The binder covers a mostly helical surface of its target, a DUF1018 domain-containing protein from Flavobacteriaceae. Leucine, alanine and aromatic side chains form a nonpolar patch there, among charged residues and short loops.

Target sequence: MATTRKLMTLFSKYGIDEKQRHELIYAWTSGRTQSSKDLLSIEIDELCEKLDNDYRYRTNLDANTELAKRKLRSEVLTIAQRTGIHNPNDWKVFNRFMLNSSILKKRLNEYELDELERLVKQFRGIESNYSRSAAKAGTKAYFHSKGLPKPNFN

Starting design, a 69-residue minibinder: SPEEEEEELRRLYEAVRGSPRLGPFARDFYRSAMEELREAIERGDRRAVKRILANALIILSVALDAIQR

Predicted complex (target, then binder):
Amino acid sequence: MATTRKLMTLFSKYGIDEKQRHELIYAWTSGRTQSSKDLLSIEIDELCEKLDNDYRYRTNLDANTELAKRKLRSEVLTIAQRTGIHNPNDWKVFNRFMLNSSILKKRLNEYELDELERLVKQFRGIESNYSRSAAKAGTKAYFHSKGLPKPNFN
Amino acid sequence: SPEEEEEELRRLYEAVRGSPRLGPFARDFYRSAMEELREAIERGDRRAVKRILANALIILSVALDAIQR
């Protein structure tokens, strides 16, 4: 059983300010009132339940999005390391590639989820080309795949 | 993602906008929320962007539930 006090506590917990509270109550009551004092007991109970469920749901979606981004960033870094674009001990080469040659020309951490999916496709293509080139003597991929020193490119 | 949430917000608004009782409210609310969202994006305030979207989604979701009751 919920009270007006519980409802106000939930508003505060979820960052719903005074103006949003009035808008939410107006919507919940189908335009009958903006005032919590006019809410029926059952309206308070259902609104408290709705707020808890919707906020928990939204919070979980945000966490899942961040997890998906982490997985895709990890795949990009793995491919970059395999193909010589990234050295885990020196990020300068990878960051330069991301700024100059990646599909959106920005740092890896600036890619959003849908952009990361496109970026992974770019890196999968790079990996395919690297594998083909690694069979040829004298290429950068050949030197990297054989553990040989890379030529200086400056 | 903010882009997916913004699209969901638009879908909720479209579902509510035709209501004789709540449609005018939803229009004014959606316009105001989108203005605040644009301003937060312009200043780079990622926390504000997430908060604005989360709150707007709840309010329009509540409006849609109210229409269906």

Every structure described here, and every gain, loss or lack of change, is computed rather than measured. All mutations are in the binder.

## Mutant 1

What happens with tyrosine in place of Glu3 and glutamate in place of Phe25?

Prediction: The mutant ranks worse than the start and cannot be placed reliably on the target. Glu3, in helix 1, has no lasting contact, whereas Phe25, in helix 2, rests against target Glu23 and Ala27. Trading that ring for an acid beside another acid is a plausible cause.

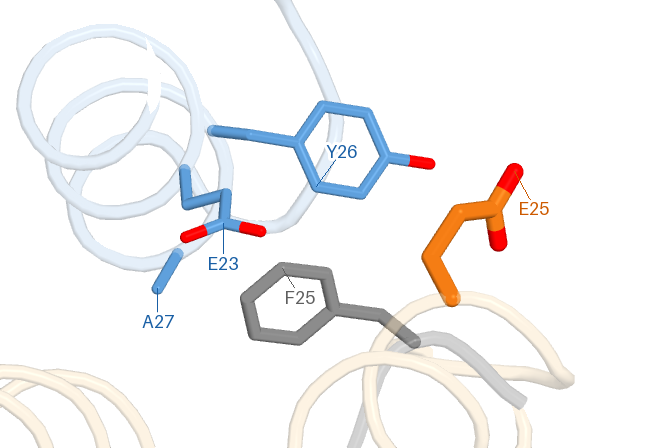
Glutamate (orange) in place of Phe25 (gray), overlaid on the earlier pose, with target Glu23, Tyr26 and Ala27 (blue). In every panel, a dashed line is a polar contact in that particular model; a bond that most other predictions lack is treated as absent in the text.

## Mutant 2

What does glycine in place of Leu57, in helix 3, do?

Prediction: Predicted affinity increases, making this the best design so far. Neither residue touches the target steadily, so local contacts do not explain the gain. The binder shifts, bringing its Arg46 against target Glu112 and its Asp65 against target Lys50.

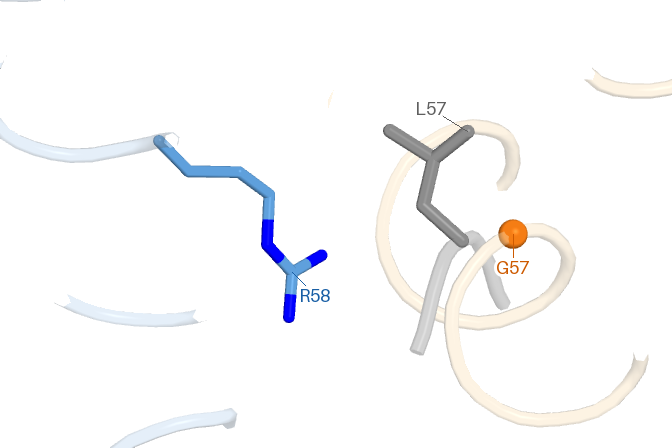
Glycine in place of Leu57, with target Arg58.

## Mutant 3

With Gly57 kept, how do tyrosine in place of Leu22, asparagine in place of Phe25 and methionine in place of Val62 fare?

Prediction: They rank far worse, leaving the pose uncertain. Beforehand, Leu22 meets target Ser30, Phe25 covers target Glu23, Tyr26 and Ala27, and Val62 sits among target Leu24, Ala27, Trp28 and Lys50. Added bulk or polarity could upset any of this packing.

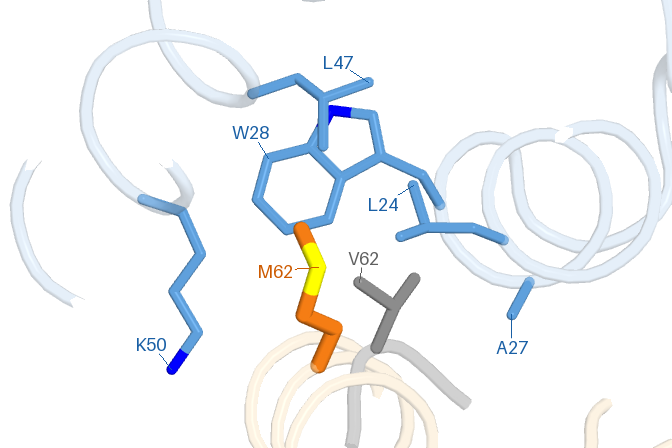
Methionine in place of Val62, with target Leu24, Ala27, Trp28 and Lys50.

## Mutant 4

What about leucine in place of Arg46 and methionine in place of Arg69?

Prediction: Computed affinity decreases sharply, and no dependable pose emerges. Arg46, in helix 3, forms a salt bridge with target Glu112, though it also lies near target Lys106. The terminal Arg69 pairs with target Glu46 and hydrogen-bonds to the backbone of target Trp28. Nonpolar side chains cannot supply these bonds.

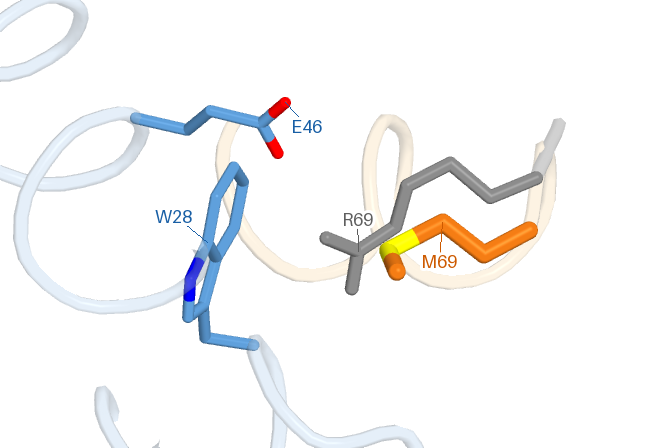
Methionine in place of Arg69, overlaid on the earlier pose, with target Trp28 and Glu46.

## Mutant 5

What follows from asparagine in place of both Phe25 and Arg46, plus tryptophan in place of Asp65?

Prediction: This mutant ranks far worse, and its placement is unclear. It gives up the aromatic packing of Phe25 and the charges that pair with target Glu112 and Lys50. Any of these losses could matter.

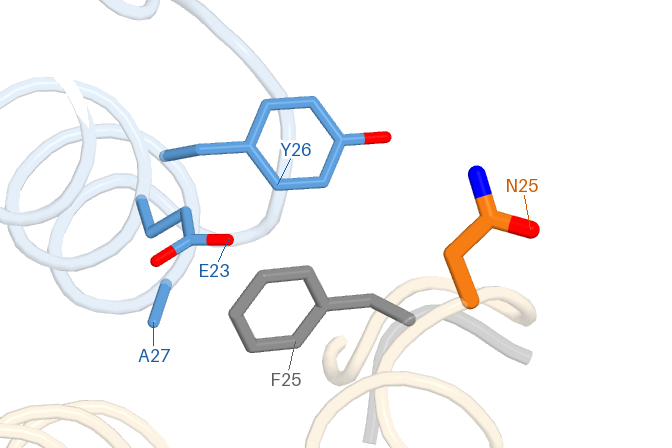
Asparagine in place of Phe25, overlaid on the earlier pose, with target Glu23, Tyr26 and Ala27.

## Mutant 6

How does proline in place of Phe25 fare?

Prediction: Modelled affinity decreases greatly, with no reliable pose. The ring lying across target Glu23, Tyr26 and Ala27 is gone. Proline also tends to break helices, so the cost may reflect a distorted helix 2 as well as lost packing.

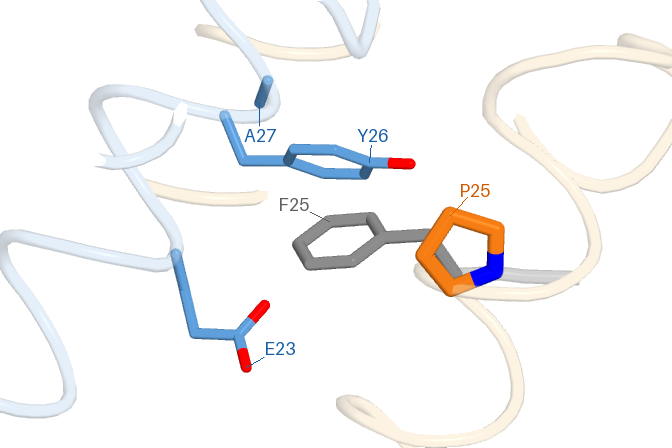
Proline in place of Phe25, with target Glu23, Tyr26 and Ala27.

## Mutant 7

What is the effect of glutamate in place of Arg69?

Prediction: The design ranks worse and its pose becomes doubtful. Arginine lies against target Trp28, bonds to its backbone and pairs with target Glu46. Reversing the charge probably turns that last attraction into repulsion.

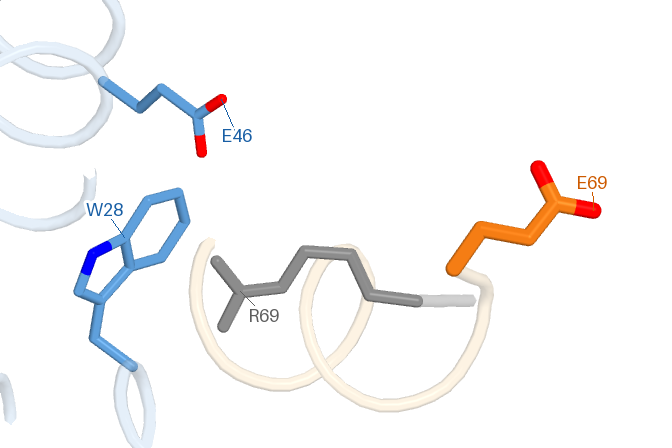
Glutamate in place of Arg69, overlaid on the earlier pose, with target Trp28 and Glu46.

## Mutant 8

What comes of phenylalanine in place of Leu22 and tyrosine in place of Phe25?

Prediction: Expected affinity decreases steeply, and the binder finds no convincing position. Both mutations enlarge helix 2 side chains, one facing target Ser30 and the other target Glu23, Tyr26 and Ala27. There may be little room for another ring or a hydroxyl.

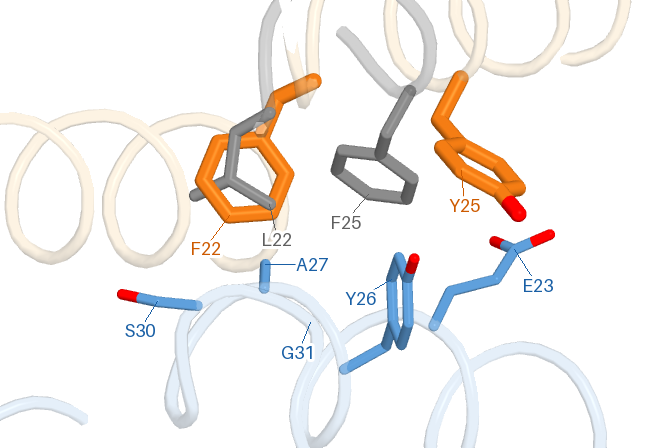
Phenylalanine in place of Leu22 and tyrosine in place of Phe25, with target Glu23, Tyr26, Ala27 and Ser30.

## Mutant 9

How do arginine in place of Ser32 and alanine in place of Val62 compare with the best design so far?

Prediction: They rank far better, and both are carried forward. Ser32, in helix 2, only grazes target Lys19, while arginine forms a salt bridge with target Glu23 despite that nearby positive charge. Ala62, in helix 3, still touches target Trp28 and Lys50 but no longer Leu24 or Ala27.

Binder Ile58 now reaches target Leu24, and binder Ile59 target Glu23, although some packing near the binder's end and the bridge from Arg69 to target Glu46 disappear. Alanine may let helix 3 settle closer, but neither mutation is tested alone.

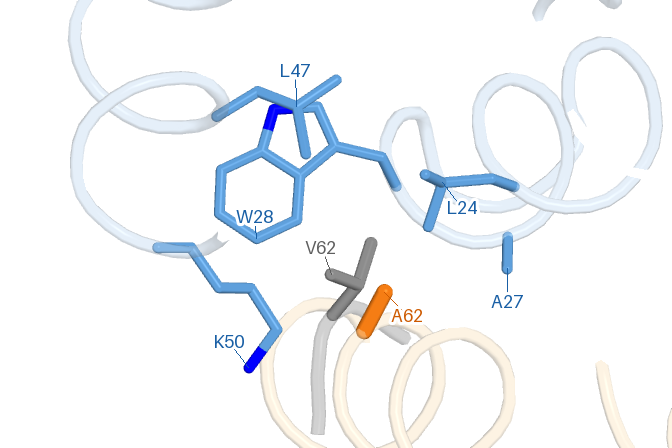
Alanine in place of Val62, with target Leu24, Ala27, Trp28 and Lys50.

## Mutant 10

What happens with aspartate in place of Asn55 and glutamate in place of both Asp65 and Arg69?

Prediction: The result ranks far worse. Residue 55, in helix 3, keeps its hydrogen bond to target Gln20 and trades one to the backbone of target Gly15 for bonds to target Tyr57 and Arg58. However, Glu65 loses the salt bridge to target Lys50, Glu69 leaves target Trp28, and binder Ile58 leaves target Leu24. The new polar contacts apparently cannot compensate.

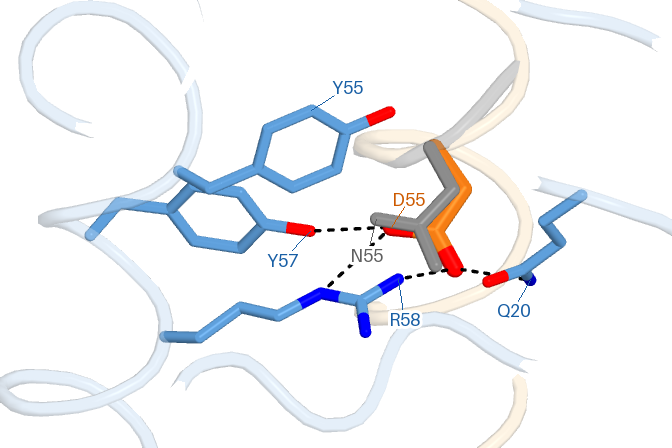
Aspartate in place of Asn55, with the earlier binder overlaid on the new pose, and target Gln20, Tyr57 and Arg58.

## Mutant 11

What about histidine in place of Phe25, lysine in place of Ile58 and arginine in place of Ala62?

Prediction: Predicted affinity decreases sharply, and the pose is unresolved. Ile58 normally touches target Leu24 and Asp54, and Ala62 target Trp28 and Lys50. Long, charged replacements probably suit this close packing poorly, while histidine offers target Tyr26 and Ala27 a smaller, more polar ring.

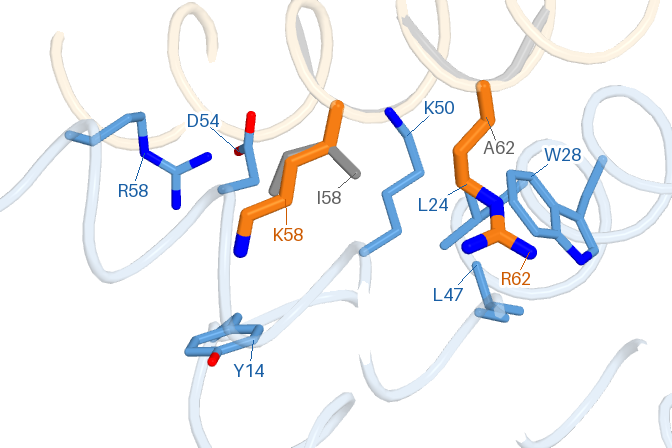
Arginine in place of Ala62 and lysine in place of Ile58, overlaid on the earlier pose, with target Leu24, Trp28, Lys50 and Asp54.

## Mutant 12

How do phenylalanine in place of Arg32, histidine in place of Asn55 and valine in place of Ile58 fare?

Prediction: Together they rank far worse. The binder shifts, and Phe32 loses the link to target Glu23. His55 hydrogen-bonds to target Tyr55 instead of Gly15 and Gln20, while the shorter Val58 misses target Leu24. Poorer coverage of the nonpolar patch may contribute.

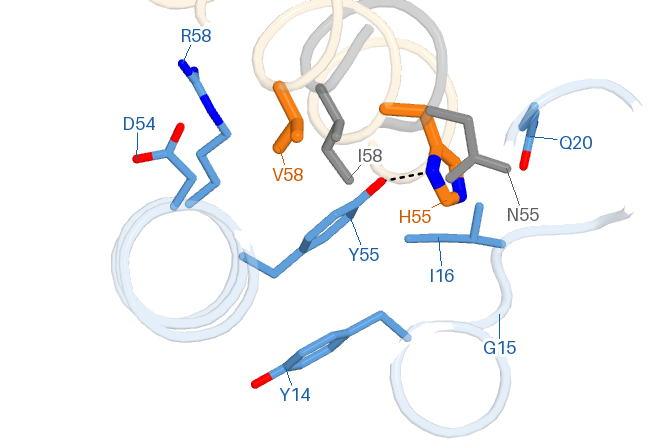
Histidine in place of Asn55 and valine in place of Ile58, with target Ile16, Gln20, Asp54 and Tyr55.

## Mutant 13

What do leucine in place of Ile59 and isoleucine in place of Ala62 do?

Prediction: Computed affinity decreases greatly. Ile62 adds contact with target Leu24 and Ala27, but Leu59 loses target Gln20 and binder Phe25 loses target Ala27. The larger residue at 62 may crowd out the ring, so extra contacts at one position need not help the whole.

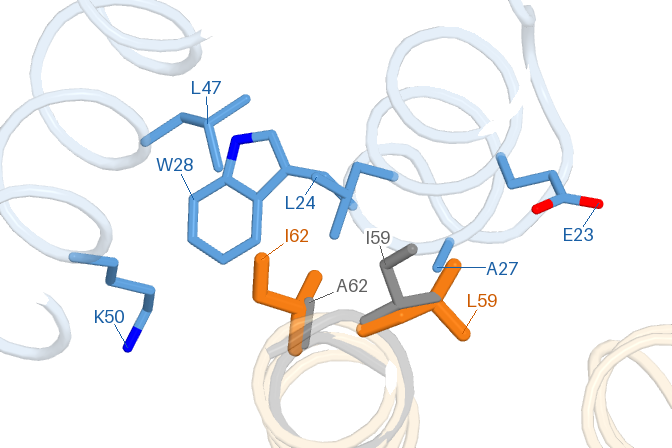
Isoleucine in place of Ala62 and leucine in place of Ile59, with the earlier binder overlaid on the new pose, and target Glu23, Leu24, Ala27 and Trp28.

## Mutant 14

What follows from arginine in place of Leu22, glycine in place of Arg32 and asparagine in place of Asp65?

Prediction: The mutant ranks far worse and lacks a trustworthy pose. It removes the leucine resting on target Tyr26 and Ser30, along with the charges paired with target Glu23 and Lys50. Glycine may also loosen helix 2.

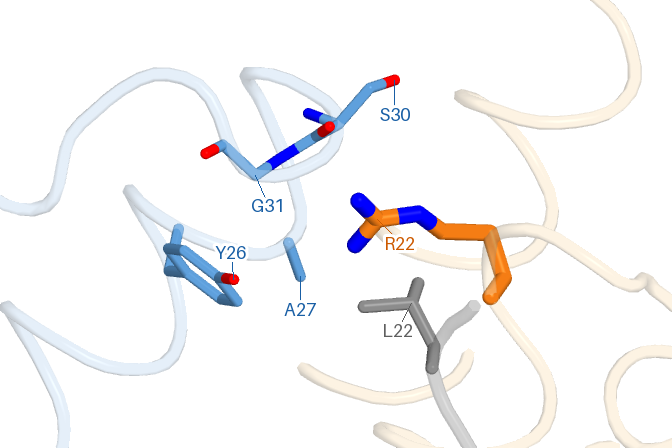
Arginine in place of Leu22, with target Tyr26, Ala27 and Ser30.

## Mutant 15

What is the effect of tyrosine in place of Asp65 and methionine in place of Ala66, late in helix 3?

Prediction: There is a large decrease in modelled affinity. Both new side chains lean on target Trp28, giving up the salt bridge to target Lys50 and the contact with target Ser30. Binder Arg69 regains target Glu46 but loses its backbone bond to target Trp28. Bulk seems a poor substitute for the original arrangement.

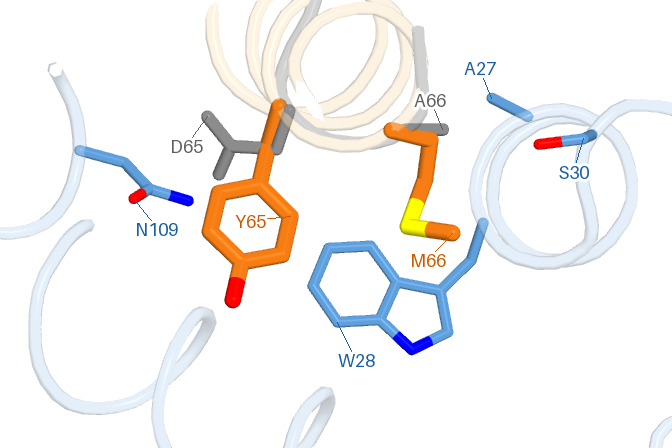
Methionine in place of Ala66 and tyrosine in place of Asp65, with the earlier binder overlaid on the new pose, and target Trp28 and Ser30.

## Mutant 16

How does helix 3 respond to lysine in place of Arg51, serine in place of Ala54 and leucine in place of Ile58?

Prediction: Expected affinity increases, and this becomes the best design so far. Leu58 keeps target Leu24 and Asp54 and adds target Lys50 and Leu51. Where Arg51 only brushes target Gly15, Lys51 hydrogen-bonds to its backbone, as binder Asn55 lets go of it. Ser54 loses most contact with target Arg58. Fuller packing at 58 may help, though its share cannot be separated.

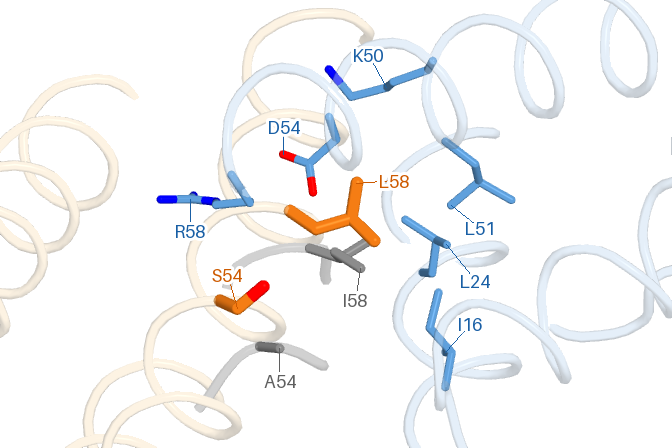
Leucine in place of Ile58 and serine in place of Ala54, with target Leu24, Lys50, Leu51, Asp54 and Arg58.

## Mutant 17

What comes of threonine in place of Arg21, in a loop?

Prediction: The mutant ranks about the same and is not kept. Threonine sits against target Ser30, which arginine only skims, and binder Leu22 gains target Ala27. These peripheral contacts appear to add little.

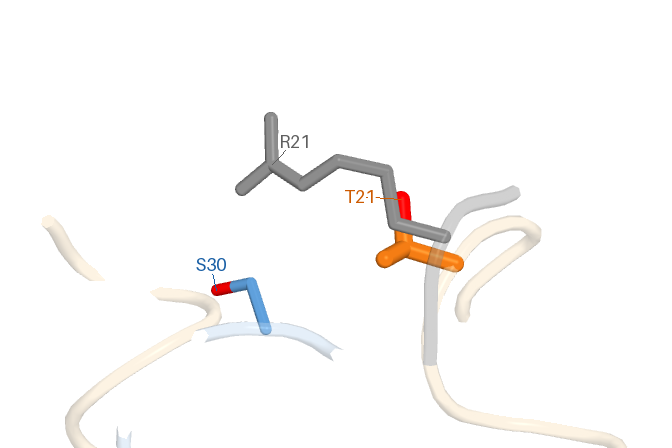
Threonine in place of Arg21, with target Ser30.

## Mutant 18

What happens with leucine in place of Phe29 and histidine in place of Arg32, both in helix 2?

Prediction: Predicted affinity is essentially unchanged, and neither mutation is kept. Leu29 has much less contact with target Glu23, and His32 loses the salt bridge to it. Those interactions may be dispensable, or offset by new contacts with target Ile16, Ser30 and Arg58.

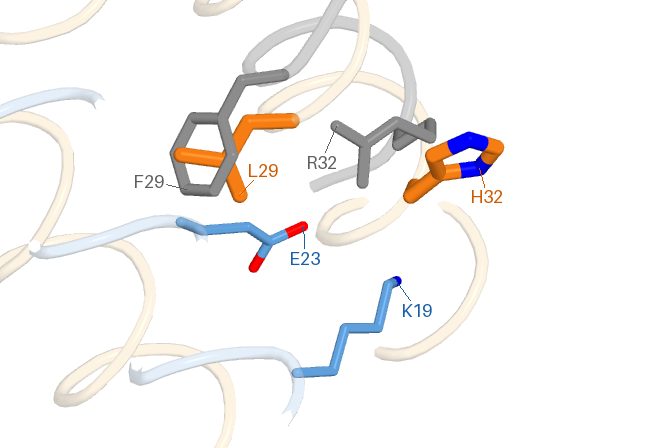
Histidine in place of Arg32 and leucine in place of Phe29, with target Lys19 and Glu23.

## What this target wants

The best design overall is mutant 16, which ranks far better than the start. It carries the new residues Arg32, Lys51, Ser54, Gly57, Leu58 and Ala62.

Final sequence: SPEEEEEELRRLYEAVRGSPRLGPFARDFYRRAMEELREAIERGDRRAVKKILSNAGLILSAALDAIQR

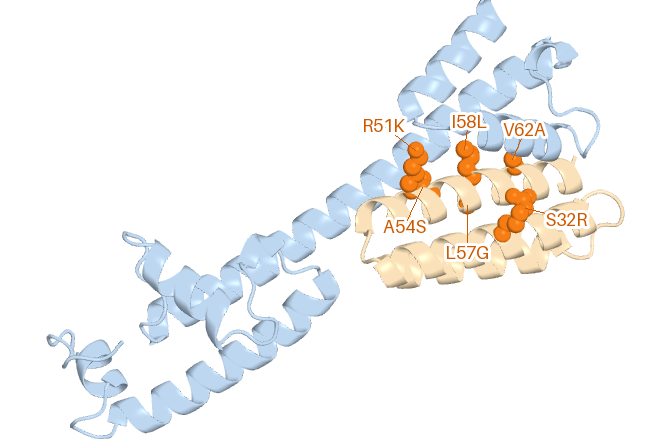
The final complex, with the target pale blue, the binder pale orange and side chains that differ from the start as orange spheres.

The predictions favor a closely fitted nonpolar center. On binder helix 2, Leu22 meets target Tyr26 and Ser30, while Phe25 covers target Glu23, Tyr26 and Ala27. On helix 3, aliphatic Leu58 and Ile59 meet target Leu24, and a small Ala62 faces target Trp28. Binder Gly57 also helps, apparently indirectly.

Around that center, the favored design supplies polar partners: Lys51 for the backbone of target Gly15, Asn55 for target Gln20, Ser61 and an acidic Asp65 for target Lys50, and Arg69 for the backbone of target Trp28. Binder positions 21, 29 and 32 appear to allow some variation.

The predictions argue against replacing binder Phe25, adding bulk at 22 or 62, giving up Asp65, or putting an acid at 69. Of these changes, only proline at 25 and glutamate at 69 are tested alone, so the other warnings are less certain.